# Designing a minibinder for a DUF4326 domain-containing protein

The target is a DUF4326 domain-containing protein from Bacteroides sp.

Target sequence: MVVNLRKSNYNIYIGRGSKWGNPFIIGRDGNREEVIRKYREYIMQSDLLNDLEELRGKVLGCFCKPKACHGDVLVELLKRK

Starting binder sequence: GEISDDEFERLIAEFMTKVTKEFERQYPREIKSLSFSTAAKIFLRFVDRMEEEHGKKDLEIPPNVVRSYFENLYRRVN

Predicted complex (target, then binder):
């Protein structure tokens, strides 16, 4: 589950500055949907996939919600395992 | 006024990127040679000094966000 860290308690921060952060910037690298798609491609090629289990069962905090964000990709990947 | 969540993250990222770059410049040996917990304590004190020097105490950066910036820096170096 992904929550807005300013509005809800969370266990793990996944935004900018963390290892889970989206390196693609809305505007510079595309609109919101495009940067999320780029994040999906990026994370699928990343050694971070080996760490994905760290997130299972945790509440993930970002500044993004209720808007769609890269955290949704992480949740999707956790559901496949 | 009130800033949006996206602008808040941007301001944090702008400041913390500068802080982590400067910390890496001033404490390169400490990052490589000390345990995570020891180096983290030094980093947190450095963040406090940088917030004071640059008038950023009002930003009130969440502690877990600050920690995440250091975790990422430590991981990159080690």
């Amino acid at each position: 589950m992904v929550v807005n860290l300013r509005k809800s308690n969370y266990n793990i921060y996944i935004g900018r500055g963390s290892k889970w952060g989206n390196p693609f910037i809305i505007g510079r690298d595309g609109n919101r949907e495009e940067v999320i798609r780029k994040y999906r491609e990026y994370i699928m090629q990343s050694d971070l996939l080996n760490d994905l289990e760290e997130l299972r069962g945790k509440v993930l905090g970002c500044f993004c919600k209720p808007k769609a964000c890269h955290g949704d990709v992480l949740v999707e990947l956790l559901k496949r395992k | 006024g009130e800033i949006s969540d996206d602008e808040f993250e941007r301001l944090i990222a702008e400041f913390m990127t500068k802080v982590t770059k400067e910390f890496e410049r001033q404490y390169p040996r400490e990052i490589k040679s000390l345990s995570f917990s020891t180096a983290a304590k030094i980093f947190l004190r450095f963040v406090d000094r940088m917030e004071e020097e640059h008038g950023k105490k009002d930003l009130e950066i969440p502690p877990n966000v600050v920690r995440s910036y250091f975790e990422n820096l430590y991981r990159r170096v080690n």

Every structure and binding outcome here is a computed prediction, not a measurement.

## Variant 1

Q: With the starting binder as the reference, what does D5N/S68I, in helices 1 and 4, do?

A: The variant is predicted to bind worse and is dropped. Neutral N5 gives up the salt bridge to target R6 and the hydrogen bond to target N4, bonding instead to the target backbone at F63 and K65. I68 stays against target S18 but leaves Y13, and binder D6 loses its salt bridge to target K67. Weaker charge pairing may contribute, though neither substitution is tested alone.

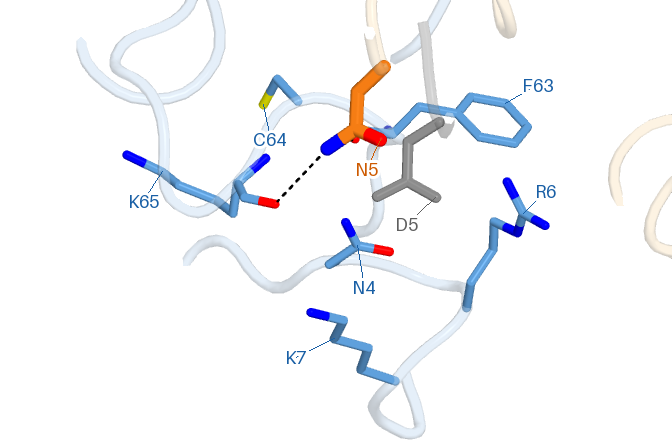
D5N is shown with target N4, R6, F63 and K65, with the old side chain gray, the new one orange and target residues blue. Each close-up shows one of several predicted models, with close polar atoms joined by dashes; the text counts only contacts that most of the models share.

## Variant 2

Q: How does the binder fare with I3R/P62H/S68N/Y69F, spanning loops and helix 4?

A: It is predicted to bind far worse, so the reference stands. Previously, P62 rests on target L5, S68 on target Y13 and S18, and Y69 hydrogen bonds to the backbone of target R16. Phenylalanine lacks the hydroxyl for that bond, but the variant cannot be placed reliably, leaving the cause uncertain.

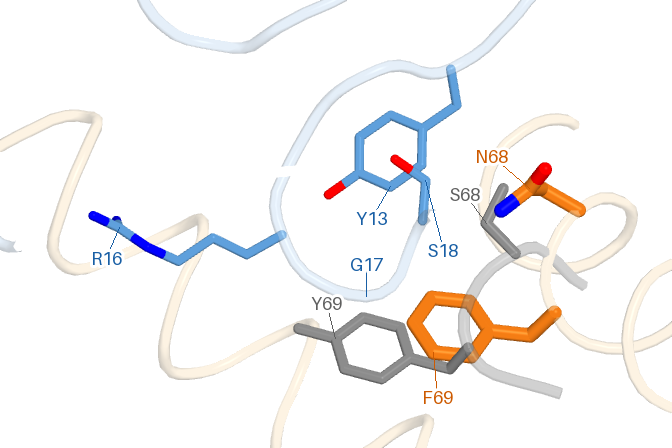
S68N/Y69F is shown with target Y13, R16, G17 and S18.

## Variant 3

Q: What follows from D5M/F8V in the binder's first helix?

A: Predicted binding is worse, and the pair is discarded. M5 still touches target F63 but cannot make aspartate's polar bonds to target N4 and R6. The smaller V8 keeps target F63 and loses R6. New hydrogen bonds from the backbone of binder L59 and E60 to target R6 apparently do not compensate.

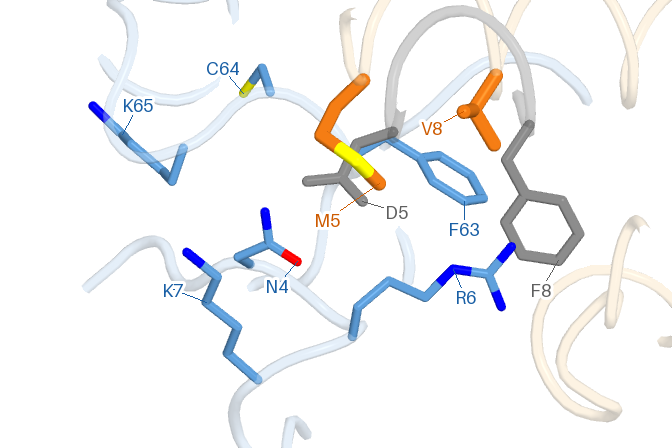
D5M/F8V is shown with target N4, R6 and F63.

## Variant 4

Q: What is the effect of S4Y/A13Q, in the binder's opening loop and helix 1?

A: This variant is predicted to bind far worse and is set aside. S4 only grazes target R6, as A13 does target R16. Larger side chains might crowd these spots, but with no dependable model of the complex, contacts cannot explain the result.

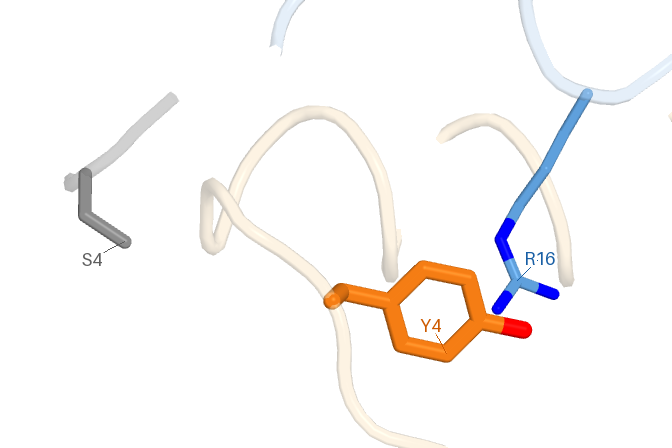
S4Y is shown with target R16, the variant overlaid on the reference pose.

## Variant 5

Q: How does I3L/D6E/S68A, in the binder's opening loop and helices 1 and 4, compare?

A: It is predicted to bind better and becomes the reference. Where I3 only brushes target R6, L3 hydrogen bonds to it through its own backbone, perhaps because the loop sits differently. E6 keeps the salt bridge to target K67 but loses R32 in this model. A68 still lies against target Y13 and S18, suggesting that serine's hydroxyl is dispensable. No single substitution can be credited.

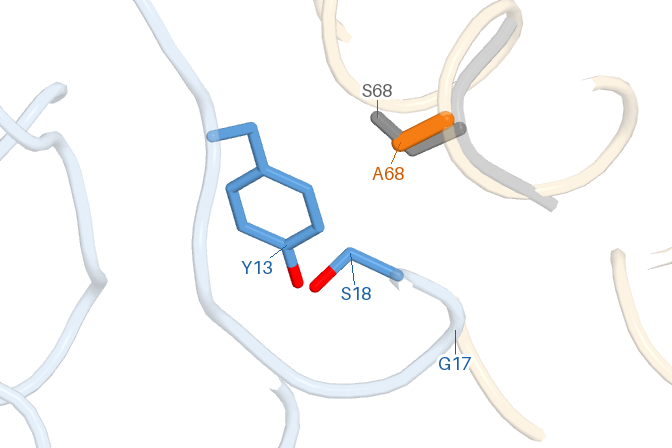
S68A is shown with target Y13, G17 and S18.

## Variant 6

Q: What happens with E6V/A13F/Y69P/R75F, across binder helices 1 and 4?

A: Binding is predicted to be far worse, and none is kept. V6 loses the salt bridge to target K67, and F75 leaves target K19. P69 forfeits the hydrogen bond to the backbone of target R16, hardly reaches G17, and may distort its own helix. F13 gains contact with target R16 and G17 without rescuing the variant.

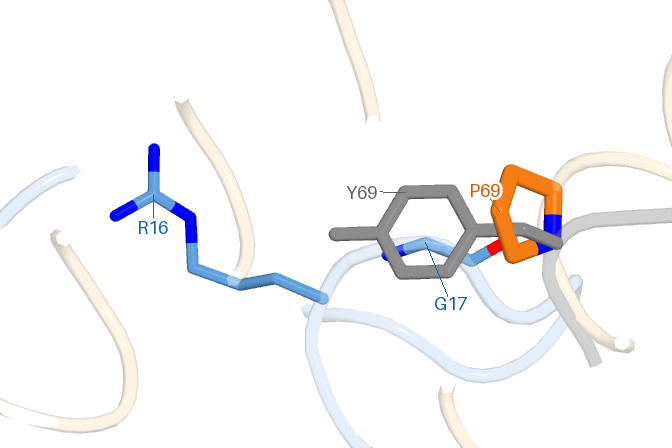
Y69P is shown with target R16 and G17.

## Variant 7

Q: Does D5E/F8L/R10L/A68I, in those same helices, help or hurt?

A: The variant is predicted to bind far worse and is rejected. E5 retains the salt bridge to target R6 but not the hydrogen bond to N4, hinting that length matters alongside charge. L8 preserves its partners, and L10 gains target R16 and I25, but binder E6 loses target K67. As in variant 1, I68 loses target Y13, so a branched side chain may fit poorly there.

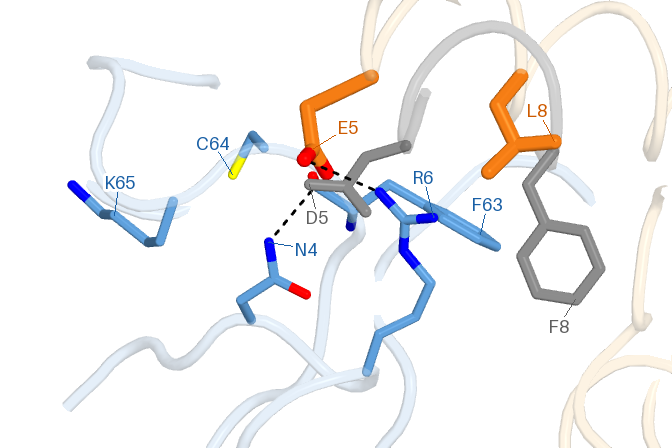
D5E/F8L is shown with target N4, R6 and F63.

## Variant 8

Q: What comes of L3M/E9D/I12L, in the binder's opening loop and helix 1?

A: It is predicted to bind worse, leaving the reference unchanged. M3 and L12 keep their contacts with target R6 and F63, respectively. The shorter D9 trades a hydrogen bond to the backbone of target R16 for a salt bridge with its side chain, and binder D5 slips off target F63. Glutamate's reach may suit the site better.

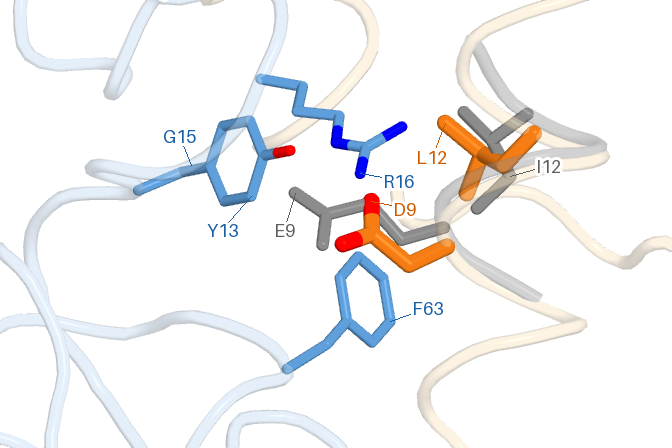
E9D/I12L is shown with target Y13, R16 and F63.

## Variant 9

Q: How does G1E/R75K, at the binder's N-terminus and in helix 4, fare?

A: Far worse binding is predicted, so the pair is dropped. Position 1 has no lasting target contact either way. R75 lies against target K19, whereas K75 brings its positive charge close to that lysine. Repulsion is plausible, since lysine's charge is more concentrated than arginine's, but G1E could also contribute.

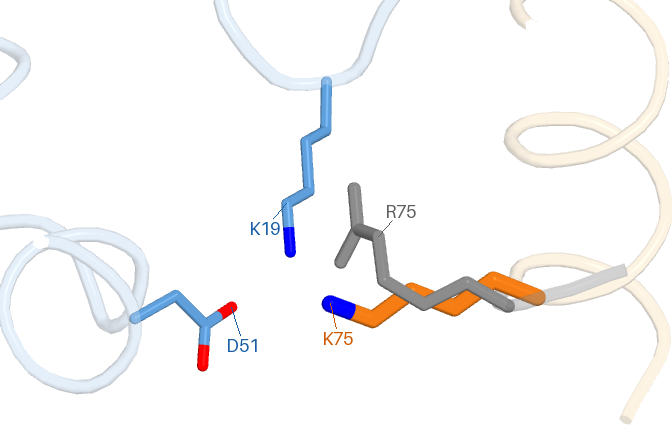
R75K is shown with target K19 and D51.

## Variant 10

Q: What does K18L/L34R/E53K/Y69W do, in binder helix 1, a loop, helix 3 and helix 4, respectively?

A: This variant is predicted to bind better and is the new reference. W69 preserves tyrosine's contacts with target R16 and G17, including the hydrogen bond to the R16 backbone, which an indole NH can donate. Binder A13 now also rests on target R16. The other substituted positions make no steady contact. The broader ring may help, but its effect is not isolated.

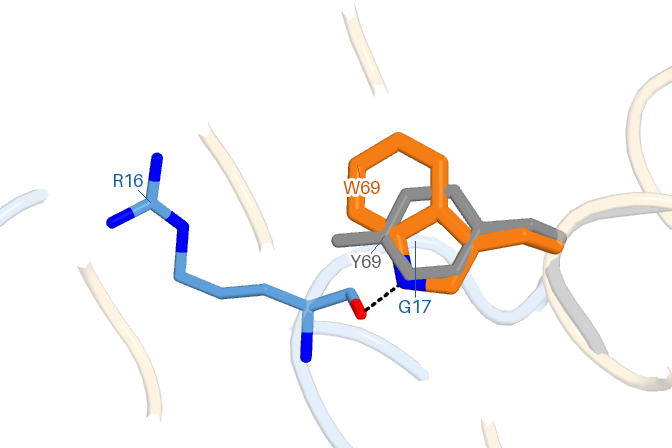
Y69W is shown with target R16 and G17.

## Variant 11

Q: What is the result of F8M/V66I, in binder helices 1 and 4?

A: The variant is predicted to bind worse and is not retained. M8 touches target R6 but no longer F63, and binder L3 loses its backbone hydrogen bond to target R6. Position 66 stays off the interface, making the missing aromatic ring the likelier cause.

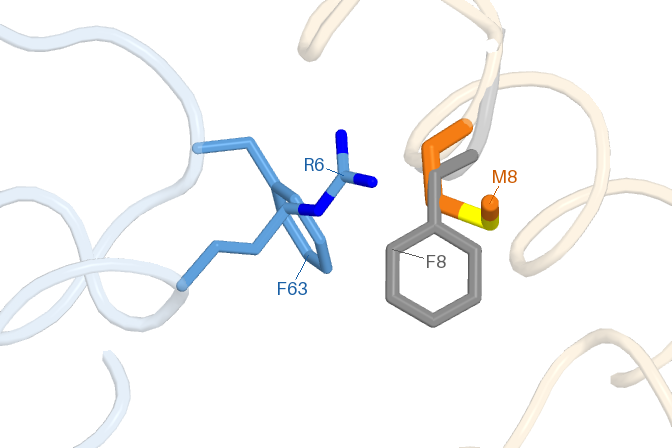
F8M is shown with target R6 and F63.

## Variant 12

Q: How does the binder respond to D5G/E9L/V65A, in helices 1 and 4?

A: It is predicted to bind far worse, and the reference stays. No reliable binding arrangement emerges. The substitutions remove the carboxylates that engage target N4, R6 and the R16 backbone, and shorten the side chain against target Y13. Any of these could matter, and glycine may also loosen helix 1.

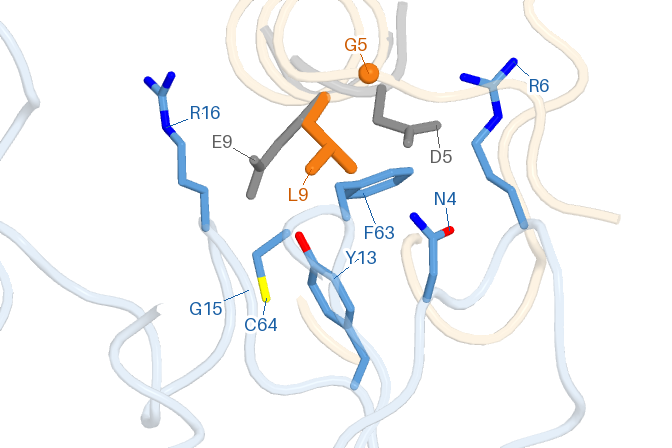
D5G/E9L is overlaid on the reference pose with target N4, R6, R16 and F63.

## Variant 13

Q: What about E9D/A13E/A68R, also in binder helices 1 and 4?

A: The prediction is far worse binding, so these are discarded. In the reference, E9 and A13 meet target R16, while A68 sits against target Y13 and S18. Long charged side chains may not fit where the alanines do, although the variant's placement is too uncertain to confirm this.

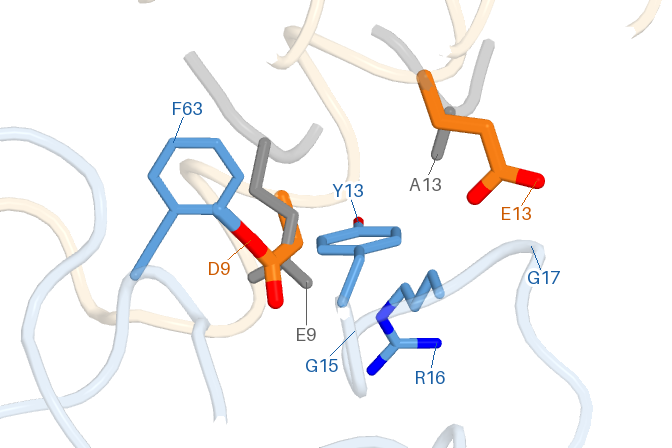
E9D/A13E is shown with target R16, G17 and F63.

## Variant 14

Q: What happens when E6L/E9Q/R10Q replaces charged residues in binder helix 1?

A: The variant is predicted to bind worse and is dropped. Leucine cannot form the salt bridges that E6 makes in the current reference with both target R32 and K67. Q9 remains against target R16 and F63 but loses the hydrogen bond to the R16 backbone. A new hydrogen bond from Q10 to target R16 seems too little in exchange.

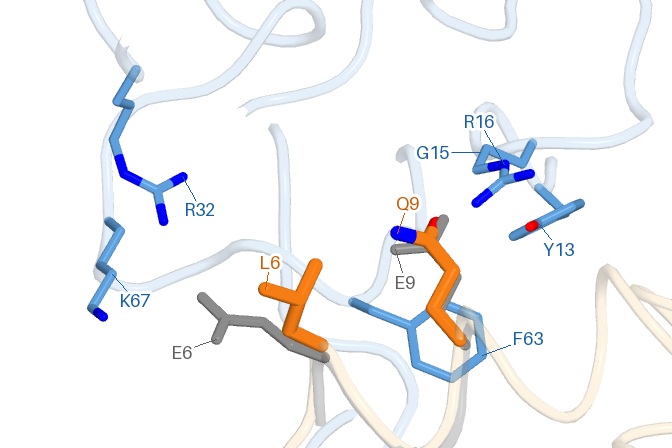
E6L/E9Q is shown with target R16, R32, F63 and K67.

## Variant 15

Q: How does E6R/E9Q/R10M/W69F, in binder helices 1 and 4, compare?

A: It is predicted to bind far worse and is not carried forward. R6 in the binder puts a positive charge where glutamate pairs with target R32 and K67, and the F69 ring cannot hydrogen bond to the backbone of target R16. Both explanations are inferences, as the modelled complex is unreliable.

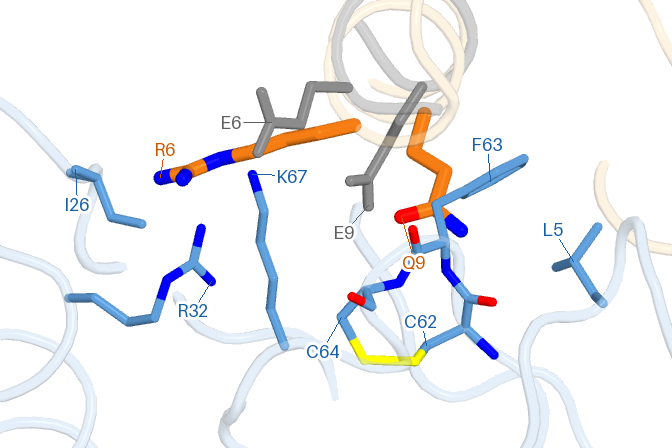
E6R/E9Q is overlaid on the reference pose with target R32, F63 and K67.

## Variant 16

Q: What does A13T/A40L, in binder helices 1 and 3, do?

A: The variant is predicted to bind better, and both substitutions are kept. T13 touches target R16 more lightly than alanine does, and position 40 remains off the interface. The backbone of binder S4 gains a hydrogen bond to target R6, while binder E9 loses its bond to the backbone of target R16. These mixed changes do not clearly explain the gain.

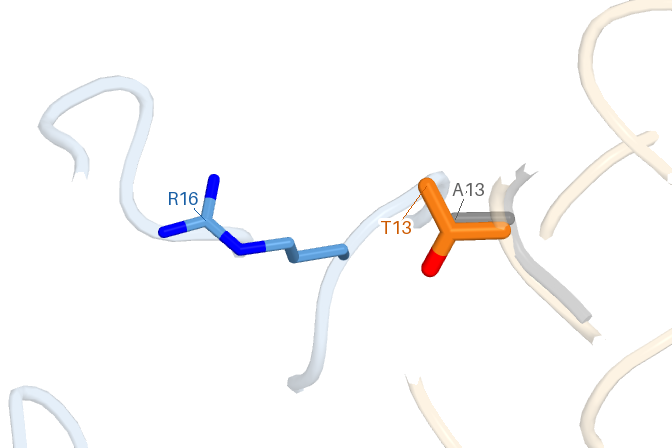
A13T is shown with target R16.

## What this target wants from a binder

The best design is variant 16, which carries I3L/D6E/A13T/K18L/L34R/A40L/E53K/S68A/Y69W and is predicted to bind far better than the start.

Final binder sequence: GELSDEEFERLITEFMTLVTKEFERQYPREIKSRSFSTALKIFLRFVDRMEEKHGKKDLEIPPNVVRAWFENLYRRVN

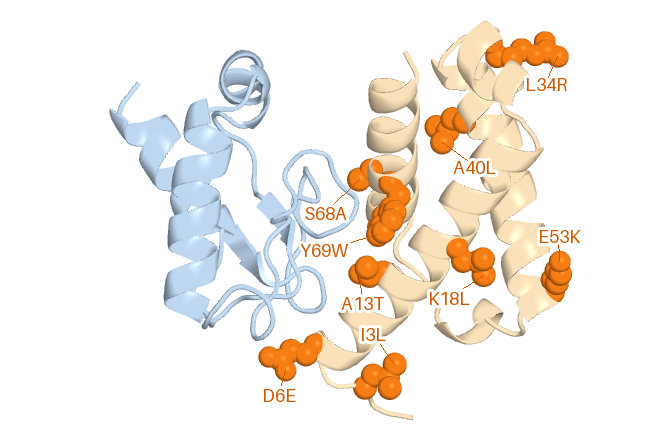
The final complex shows the target in pale blue and the binder in pale orange, with side chains that differ from the start as orange spheres.

The predictions favor acidic residues on binder helix 1: aspartate at 5 for target N4 and R6, and an acid at 6 for target R32 and K67. Binder F8, E9 and I12 gather around target F63, with an aromatic ring preferred at 8 and glutamate at 9. The backbone at binder positions 3 and 4 also holds target R6.

On helix 4, they favor small alanine at 68 against target Y13 and S18, an aromatic hydrogen bond donor at 69 for target R16 and G17, and arginine at 75 beside target K19. Binder N64 and V65 meet target Y10 and Y13, respectively, and N72 bonds to the backbone of target G17.

Changes to avoid, by these predictions, include removing the helix 1 acids, replacing the ring at 8, enlarging 68, losing the donor at 69 and placing lysine at 75. Every variant combines substitutions, so each preference remains an inference.